A nanobody against a Solanoideae J domain-containing protein

The target, a J domain-containing protein from Solanoideae, has this sequence: MECNRDEAIRAKGIAEQKLMENDISGAHKFALKAQKMYPGLDGLSQFMEVVNVYVAHEKKTRGEVDLYGVLALDPSADDEAVRKQYKKLALALHPDKNKSVGADGAFKIVSEAWSVLYDRSKRAMTEKKRATTNEGVKKPTTTYSRKKKKGESSSH

The starting nanobody is: QVQLVESGGGLVQAGGSLRLSCAASGYTSNIVTMGWYRQAPGKERELVAGIFPGIGVTYYADSVKGRFTISRDNAKNTVYLQMNSLKPEDTAVYYCAALTVGRGVKRYWGQGTQVTVSS

In silico complex, binder last:
Amino acid sequence: MECNRDEAIRAKGIAEQKLMENDISGAHKFALKAQKMYPGLDGLSQFMEVVNVYVAHEKKTRGEVDLYGVLALDPSADDEAVRKQYKKLALALHPDKNKSVGADGAFKIVSEAWSVLYDRSKRAMTEKKRATTNEGVKKPTTTYSRKKKKGESSSH
Amino acid sequence: QVQLVESGGGLVQAGGSLRLSCAASGYTSNIVTMGWYRQAPGKERELVAGIFPGIGVTYYADSVKGRFTISRDNAKNTVYLQMNSLKPEDTAVYYCAALTVGRGVKRYWGQGTQVTVSS
Repeated sequence: MECNRDEAIRAKGIAEQKLMENDISGAHKFALKAQKMYPGLDGLSQFMEVVNVYVAHEKKTRGEVDLYGVLALDPSADDEAVRKQYKKLALALHPDKNKSVGADGAFKIVSEAWSVLYDRSKRAMTEKKRATTNEGVKKPTTTYSRKKKKGESSSH
Repeated sequence: QVQLVESGGGLVQAGGSLRLSCAASGYTSNIVTMGWYRQAPGKERELVAGIFPGIGVTYYADSVKGRFTISRDNAKNTVYLQMNSLKPEDTAVYYCAALTVGRGVKRYWGQGTQVTVSS
């Protein structure tokens, strides 16, 4: 038991280093190794939450980030499922709850996935209303919400 | 660049109630969470309550569950903390905080408002 715990600590440390090096597949491999060796290792479940987000973010569909995959959802998921999954992941990754290596990056990835999917749903709903109630009304040119990107702010 | 202004603090007897307000201004479109933290003299700042304004999800420290309620005004970038059944242990400076997501994750703090609960 103690040998497995010590080996799991070592594997988790390797996974953390690989994540800092942006070696996502290596981070995932060693995080899973740590989990297999000692599933109850302190901080490992929080770190696995982080690594899983990076793994999903790396996966591409038609050359684009799989936003549903980032939220651990099938592309057929409805808006309520998206909201529910975002809630779960955002709470688990919140900087007050998750102190793991890479947690800030994972929180950003999940928050951006939510923002894009929410904006798409909002636009689709607006266009449905115009298509079902509109006869002859011209569409506005651009009224969509801004992306959540303001440039880097270096604290206060 | 987010500015946060708290109000509503004061002196109250144990068992009483107070309502704190926090108005956010500046580049508020990137705010993902807002919340309240408190710091008693000689202690570390601790979470009290928070909210994800976009989805209306709230979360609380165990010590305040059932007594405190965080809420938001959808038309304004303002959150409220309704504090009921106050105890002397709740005495602290209460800080509003906002967490933004842009190129990085940033946290902004208000100046704080004193809450004093007398026995």

The site is mostly helical and includes the target's His94-Pro95-Asp96 loop. Numbering is sequential along each chain, rather than by an antibody scheme. All structures and binding effects here are computed, and only experiments could confirm them.

At the start, the binder's CDR2 lays Phe52 against target Ala90, Leu91 and Phe107, and Ile55 against target Arg83, Tyr86, Lys87 and Trp114. Binder Tyr59 rests on target Leu91 and hydrogen bonds to His94. From CDR3, Leu99 meets target His94, Pro95 and Phe107, while Val101 and Val105 lie near target Lys108 and Asp104, respectively. Target Asp96 takes a hydrogen bond from binder Tyr37 and a salt bridge from binder Arg107. Every replacement below is in the binder.

After the first trial's p.Thr33Asp, p.Gly104Glu and p.Lys106Arg, predicted affinity for the target is higher. In CDR1, Thr33 only grazes target His94, whereas Asp33 hydrogen bonds to it, a natural pairing of carboxylate and imidazole. Binder positions 104 and 106 make no lasting contact before or after, though the backbone of binder Gly102 gains a hydrogen bond to target Lys108. This trial alone cannot divide the credit, and all three replacements pass into the current lead.

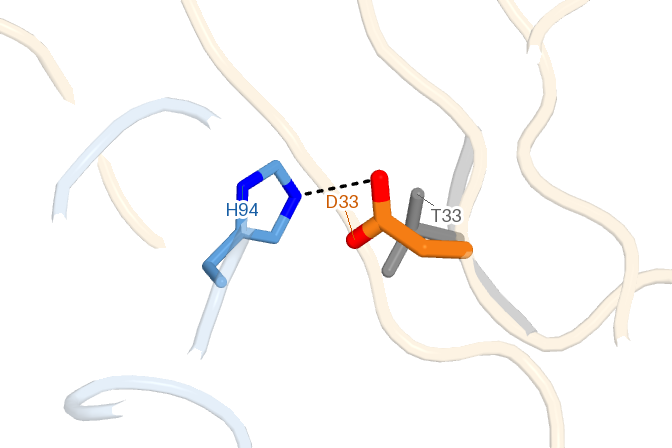
The p.Thr33Asp replacement beside target His94, with the old side chain gray, the new one orange and target residues blue. Only one of the repeated predictions is pictured each time, with dashes for its possible hydrogen bonds; some don't hold up in repeat predictions, and the text doesn't count them.

The p.Leu99Thr variant is predicted to lose affinity. Leu99 lies against the rings of target His94, Pro95 and Phe107, and with threonine the complex cannot be modelled reliably. A shorter, more polar side chain probably covers this surface poorly. Leucine stays.

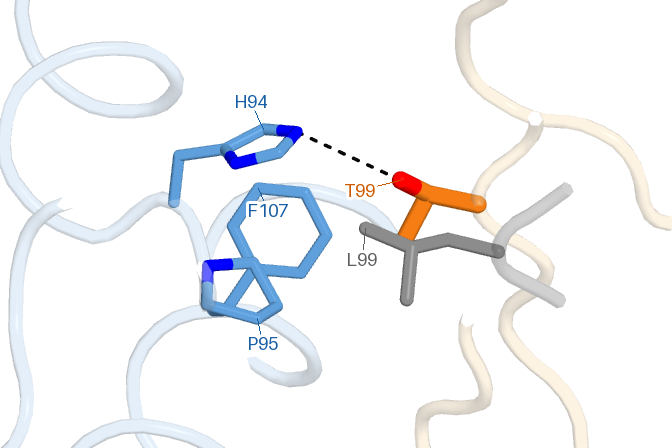
The p.Leu99Thr replacement with target His94, Pro95 and Phe107.

The model suggests that p.Gly54Ser leaves affinity higher than before. Gly54, in CDR2, has no persistent contact, but serine both rests against target Trp114 and hydrogen bonds to it. Binder Val101 also picks up target Ser111. A small hydroxyl-bearing side chain seems well matched to the indole, and Ser54 joins the current lead.

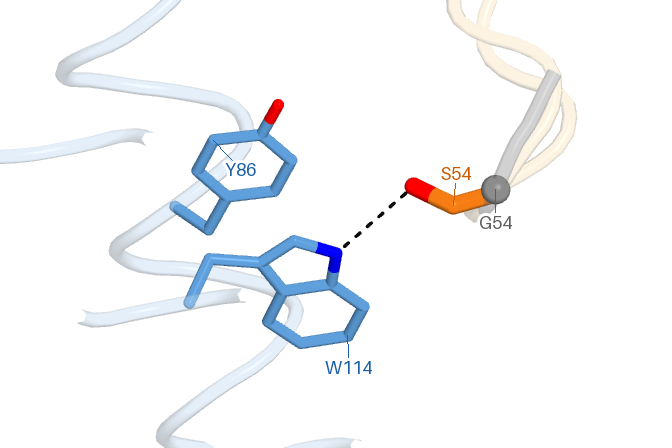
The p.Gly54Ser replacement with target Tyr86 and Trp114.

For the p.Ser29Phe variant, predicted affinity falls relative to the current lead. Neither side chain at this CDR1 position engages the target consistently, so the contacts do not explain the loss. Ser29 is kept.

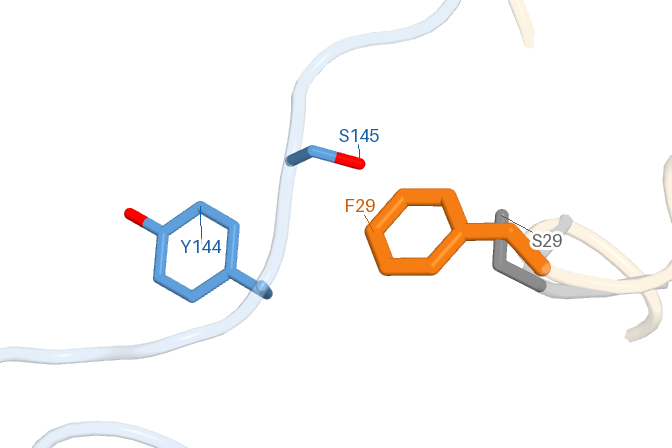
The p.Ser29Phe replacement with target Tyr144 and Ser145.

After p.Ser54Gly, p.Arg103Ile and p.Glu104Arg, computed affinity is much lower. Glycine gives up the hydrogen bond and packing with target Trp114, and binder Val101 loses target Ser111. In CDR3, position 103 skims target Lys108 either way, while position 104 loses its faint contact with that lysine. Undoing Ser54 probably accounts for part of the drop, and the charge reversal at 104 may add to it. None is retained.

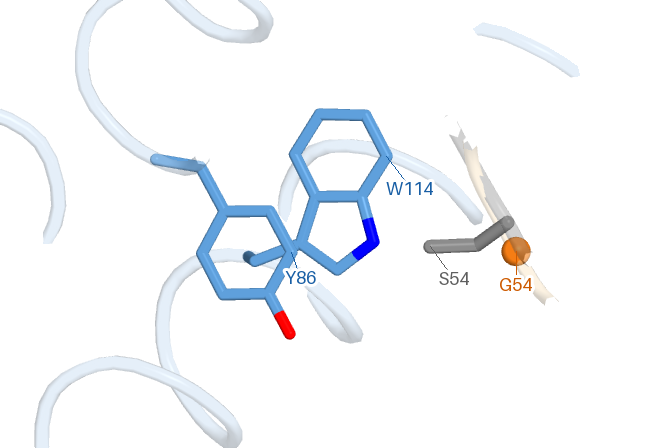
The p.Ser54Gly replacement with target Tyr86 and Trp114.

The variant with p.Tyr59Leu and p.Val101Pro loses a great deal of predicted affinity, and its placement becomes uncertain. Leucine cannot supply the hydrogen bond that Tyr59 makes to target His94. Proline may distort CDR3 where Val101 meets target Phe107, Lys108 and Ser111. Either could be responsible, and both are dropped.

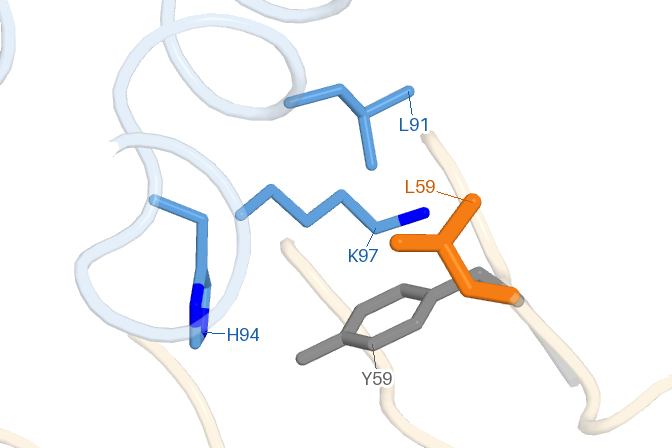
The p.Tyr59Leu replacement with target Leu91, His94 and Lys97.

The model suggests that p.Ser29Tyr, p.Tyr59Asn and p.Arg107Gln leave affinity far lower, with no dependable binding arrangement. Ser29 has no regular contact to lose. Asparagine, however, is probably too short to cover target Leu91 and reach His94 as Tyr59 does, and neutral glutamine cannot reproduce the salt bridge from binder Arg107 to target Asp96. The current lead is unchanged.

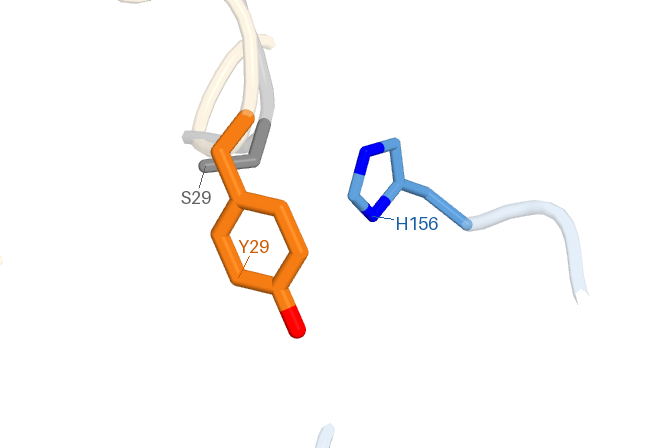
The p.Ser29Tyr replacement with target His156.

For the p.Ile55Trp variant, predicted affinity falls steeply. Tryptophan keeps target Arg83 and Trp114 but trades Tyr86 and Lys87 for Asp79, Val82 and Tyr118. Its binder neighbors change partners too: Phe52 swaps target Phe107 for Tyr86, Ser54 gains target Tyr118, and Val57 gains target Arg83. Meanwhile binder Tyr59 loses its bond to target His94, and binder Val101 leaves target Ser111. The large ring appears to shift the whole binder, at a cost the new contacts do not repay. Ile55 remains.

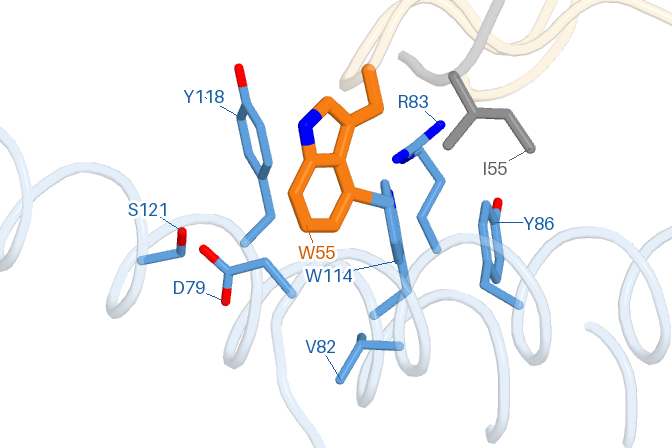
The p.Ile55Trp replacement with target Asp79, Val82, Arg83, Tyr86, Trp114 and Tyr118.

After p.Asp33Thr, predicted affinity is lower. The hydrogen bond to target His94 fades to a glancing contact, and binder Ser54 no longer nestles against target Trp114. Because this reverses just one of the first trial's replacements, it shows that Asp33 contributes in its own right, plausibly through that bond. Aspartate stays.

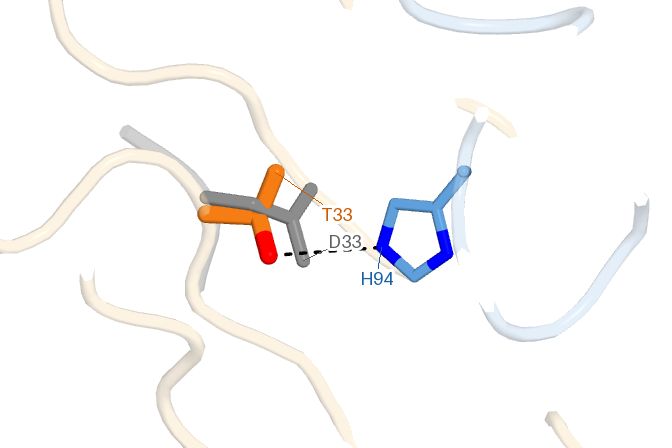
The p.Asp33Thr replacement beside target His94.

The variant carrying p.Ser54Tyr and p.Leu99Phe loses much of its computed affinity and has no well-defined position on the target. Both replacements put aromatic rings where smaller side chains already fit, Ser54 against target Trp114 and Leu99 against target His94, Pro95 and Phe107. Crowding at either spot is a reasonable guess, and neither is adopted.

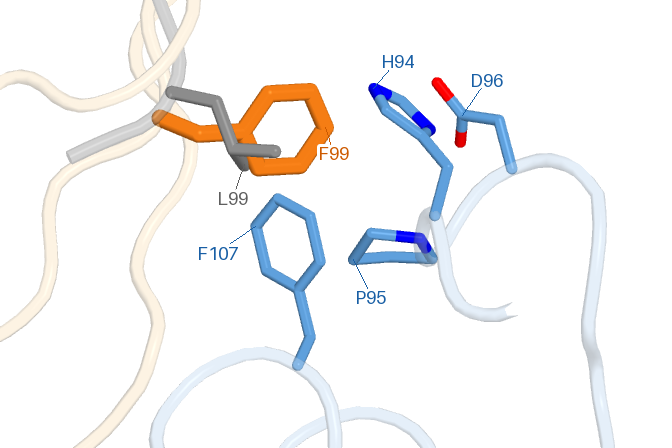
The p.Leu99Phe replacement with target His94, Pro95, Asp96 and Phe107.

The model suggests that p.Leu99Ala, p.Glu104Asn and p.Val105Tyr leave affinity much lower, without a trustworthy complex. Alanine removes most of the side chain that covers target Pro95 and Phe107. Tyrosine adds bulk where Val105 now meets target Asp104, Phe107 and Lys108. Binder Glu104 only brushes target Lys108, so it seems a less likely cause. All three are discarded.

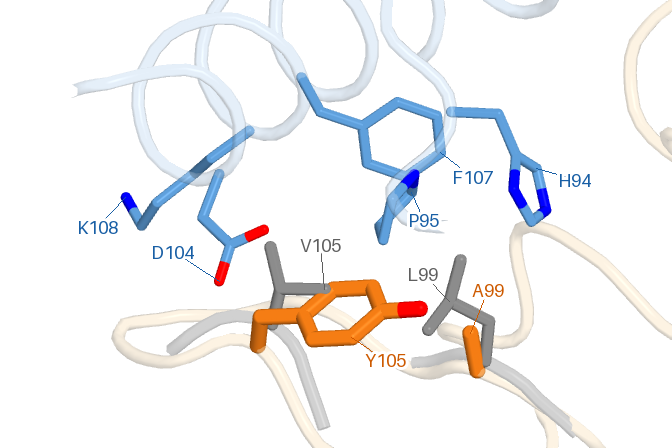
The p.Val105Tyr and p.Leu99Ala replacements with target His94, Pro95, Asp104, Phe107 and Lys108.

For the variant with p.Tyr59Gln and p.Val105Glu, predicted affinity falls sharply, and the binding mode is unresolved. Glutamine can hydrogen bond but lacks the ring that Tyr59 sets on target Leu91. Glutamate puts a negative charge where valine lies against target Asp104 and Phe107, which could be unfavorable even with Lys108 nearby. The current lead stands.

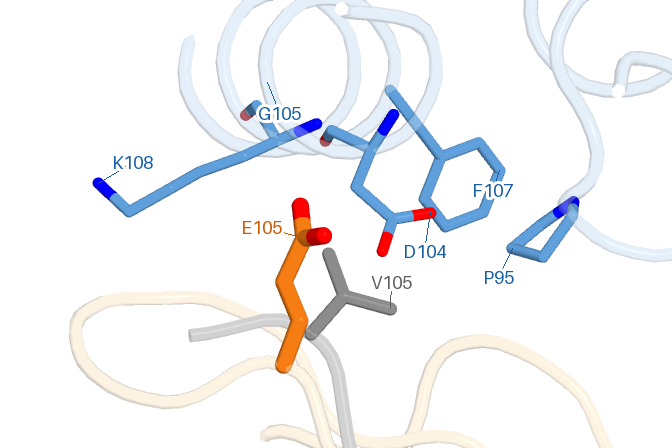
The p.Val105Glu replacement with target Pro95, Asp104, Phe107 and Lys108.

After p.Ser29Thr, p.Asp33Arg and p.Ser54Asn, predicted affinity is far lower, and the binder cannot be placed with confidence. Ser29 sits outside the stable interface, but the other two positions each hold a hydrogen bond. Arginine is long and positive where Asp33 pairs with target His94, and asparagine may not fit target Trp114 as serine does. None is carried forward.

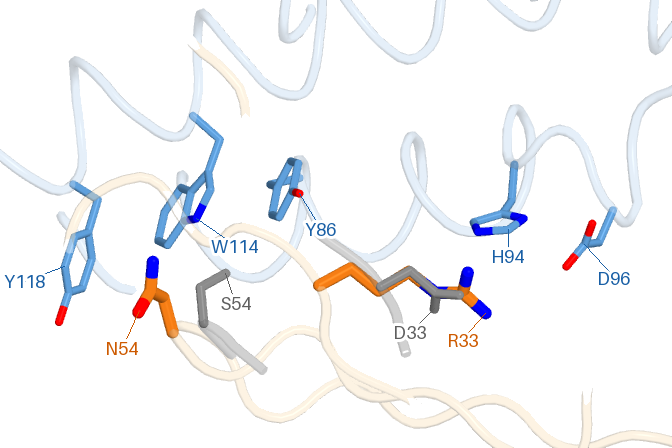
The p.Ser54Asn and p.Asp33Arg replacements with target Tyr86, His94, Asp96, Trp114 and Tyr118.

The variant with p.Gly102Ser and p.Val105Leu gains predicted affinity. Ser102, like the glycine before it, lightly touches target Lys108 and Glu112. Leu105 keeps valine's contacts with target Asp104 and Phe107 but not Lys108, while binder Val101 exchanges target Phe107 for Glu112. CDR3 may be settling into a better fit around the longer aliphatic side chain, although the two effects cannot be separated. Both enter the current lead.

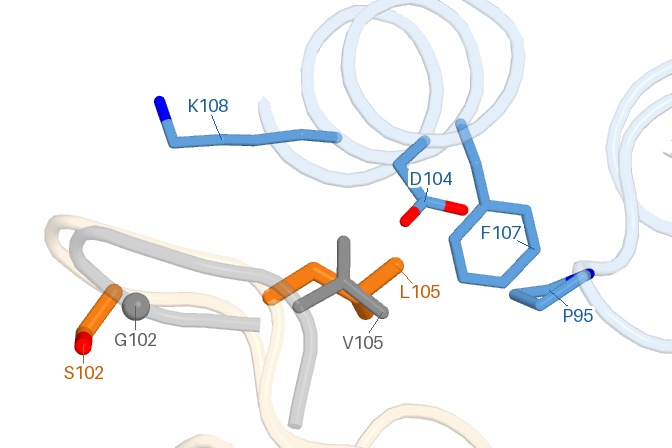
The p.Val105Leu and p.Gly102Ser replacements with target Pro95, Asp104, Phe107 and Lys108.

The model suggests that p.Leu105Gly leaves affinity far lower than before, and it yields no convincing complex. Glycine has no side chain to set against target Asp104 and Phe107, and it may also loosen the loop. This single replacement argues that position 105 needs nonpolar bulk, so leucine is retained.

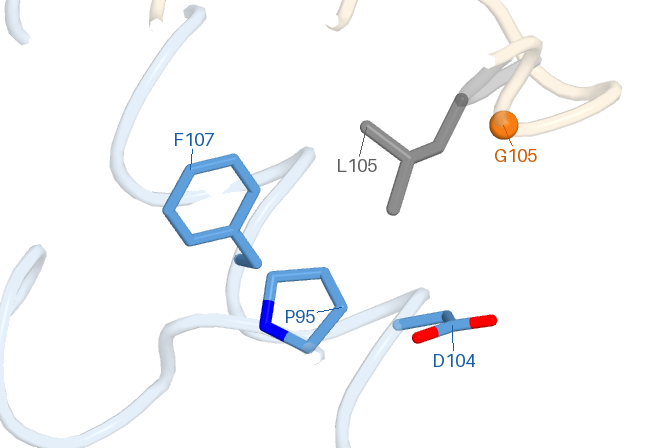
The p.Leu105Gly replacement with target Pro95, Asp104 and Phe107.

For the variant with p.Leu99Ile and p.Arg107Lys, computed affinity falls. Lysine preserves the salt bridge to target Asp96, and binder Tyr59 gains a contact with target Lys97. Isoleucine, though, holds only target Pro95, losing His94 and Phe107. Its branch closer to the backbone may be the problem, but a cost from lysine cannot be excluded. Neither is kept.

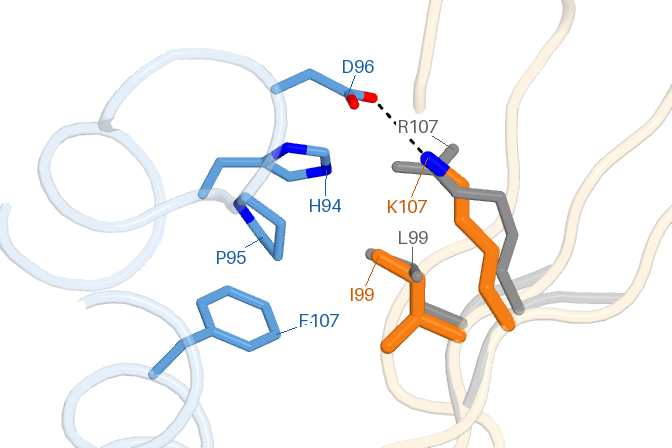
The p.Leu99Ile and p.Arg107Lys replacements with target His94, Pro95, Asp96 and Phe107.

After p.Ser54Thr, p.Arg103Gly and p.Glu104Gly, predicted affinity is lower. Threonine preserves serine's hydrogen bond and packing with target Trp114 and adds target Tyr118, while binder positions 103 and 104 still only graze target Lys108. The contacts offer no clear explanation, though two adjacent glycines might make CDR3 too flexible. The variant is set aside.

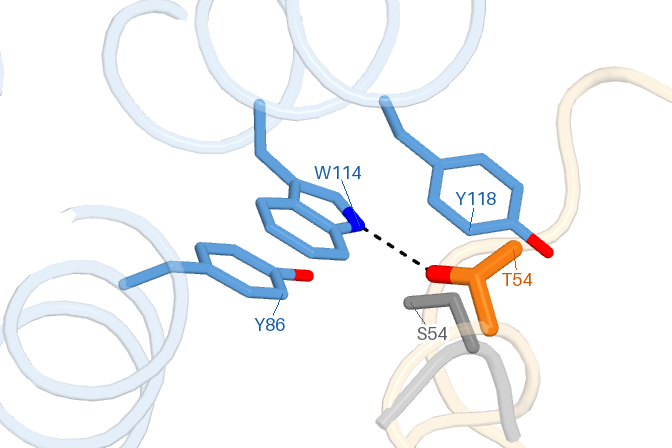
The p.Ser54Thr replacement with target Tyr86, Trp114 and Tyr118.

The best design overall comes from the fourteenth trial and carries p.Thr33Asp, p.Gly54Ser, p.Gly102Ser, p.Gly104Glu, p.Val105Leu and p.Lys106Arg. Its predicted affinity is far above that of the start, and its interface is modelled with confidence.

Its sequence is: QVQLVESGGGLVQAGGSLRLSCAASGYTSNIVDMGWYRQAPGKERELVAGIFPSIGVTYYADSVKGRFTISRDNAKNTVYLQMNSLKPEDTAVYYCAALTVSRELRRYWGQGTQVTVSS

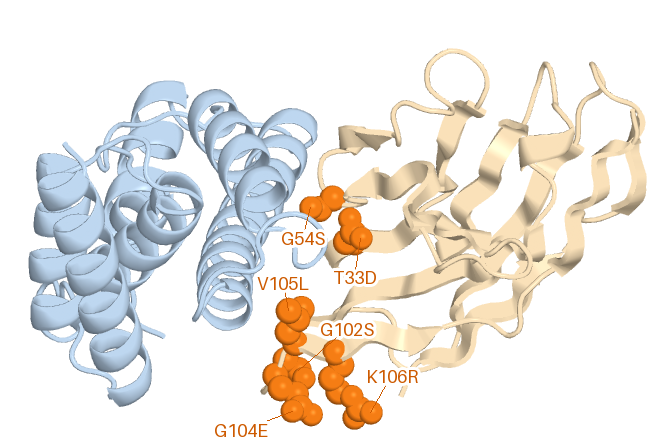
The whole final complex, with the target pale blue, the binder pale orange and side chains that differ from the start as orange spheres.

The predictions favor a close-fitting nonpolar core with a few well-placed polar partners. Around target Pro95 and Phe107, that means leucine at binder position 99 and a medium aliphatic side chain at 105, supported by binder Val32 and Phe52. Binder Ile55 suits the patch formed by target Arg83, Tyr86, Lys87 and Trp114, with a small serine at 54 to bond to the tryptophan. Target His94 is best served by binder Asp33 and Tyr59, and target Asp96 by binder Tyr37 and a positive side chain at 107, preferably the existing arginine. The support for Tyr59 and Arg107 comes only from combined replacements.

The clearest things to avoid are tryptophan at binder position 55, threonine at 99, glycine at 105 and the loss of Asp33 or Ser54. Aromatic replacements at 29, 54, 99 and 105 also appear only in variants predicted to bind less well. On this surface, the predictions reward side chains that fit the existing arrangement over ones that simply reach more of the target.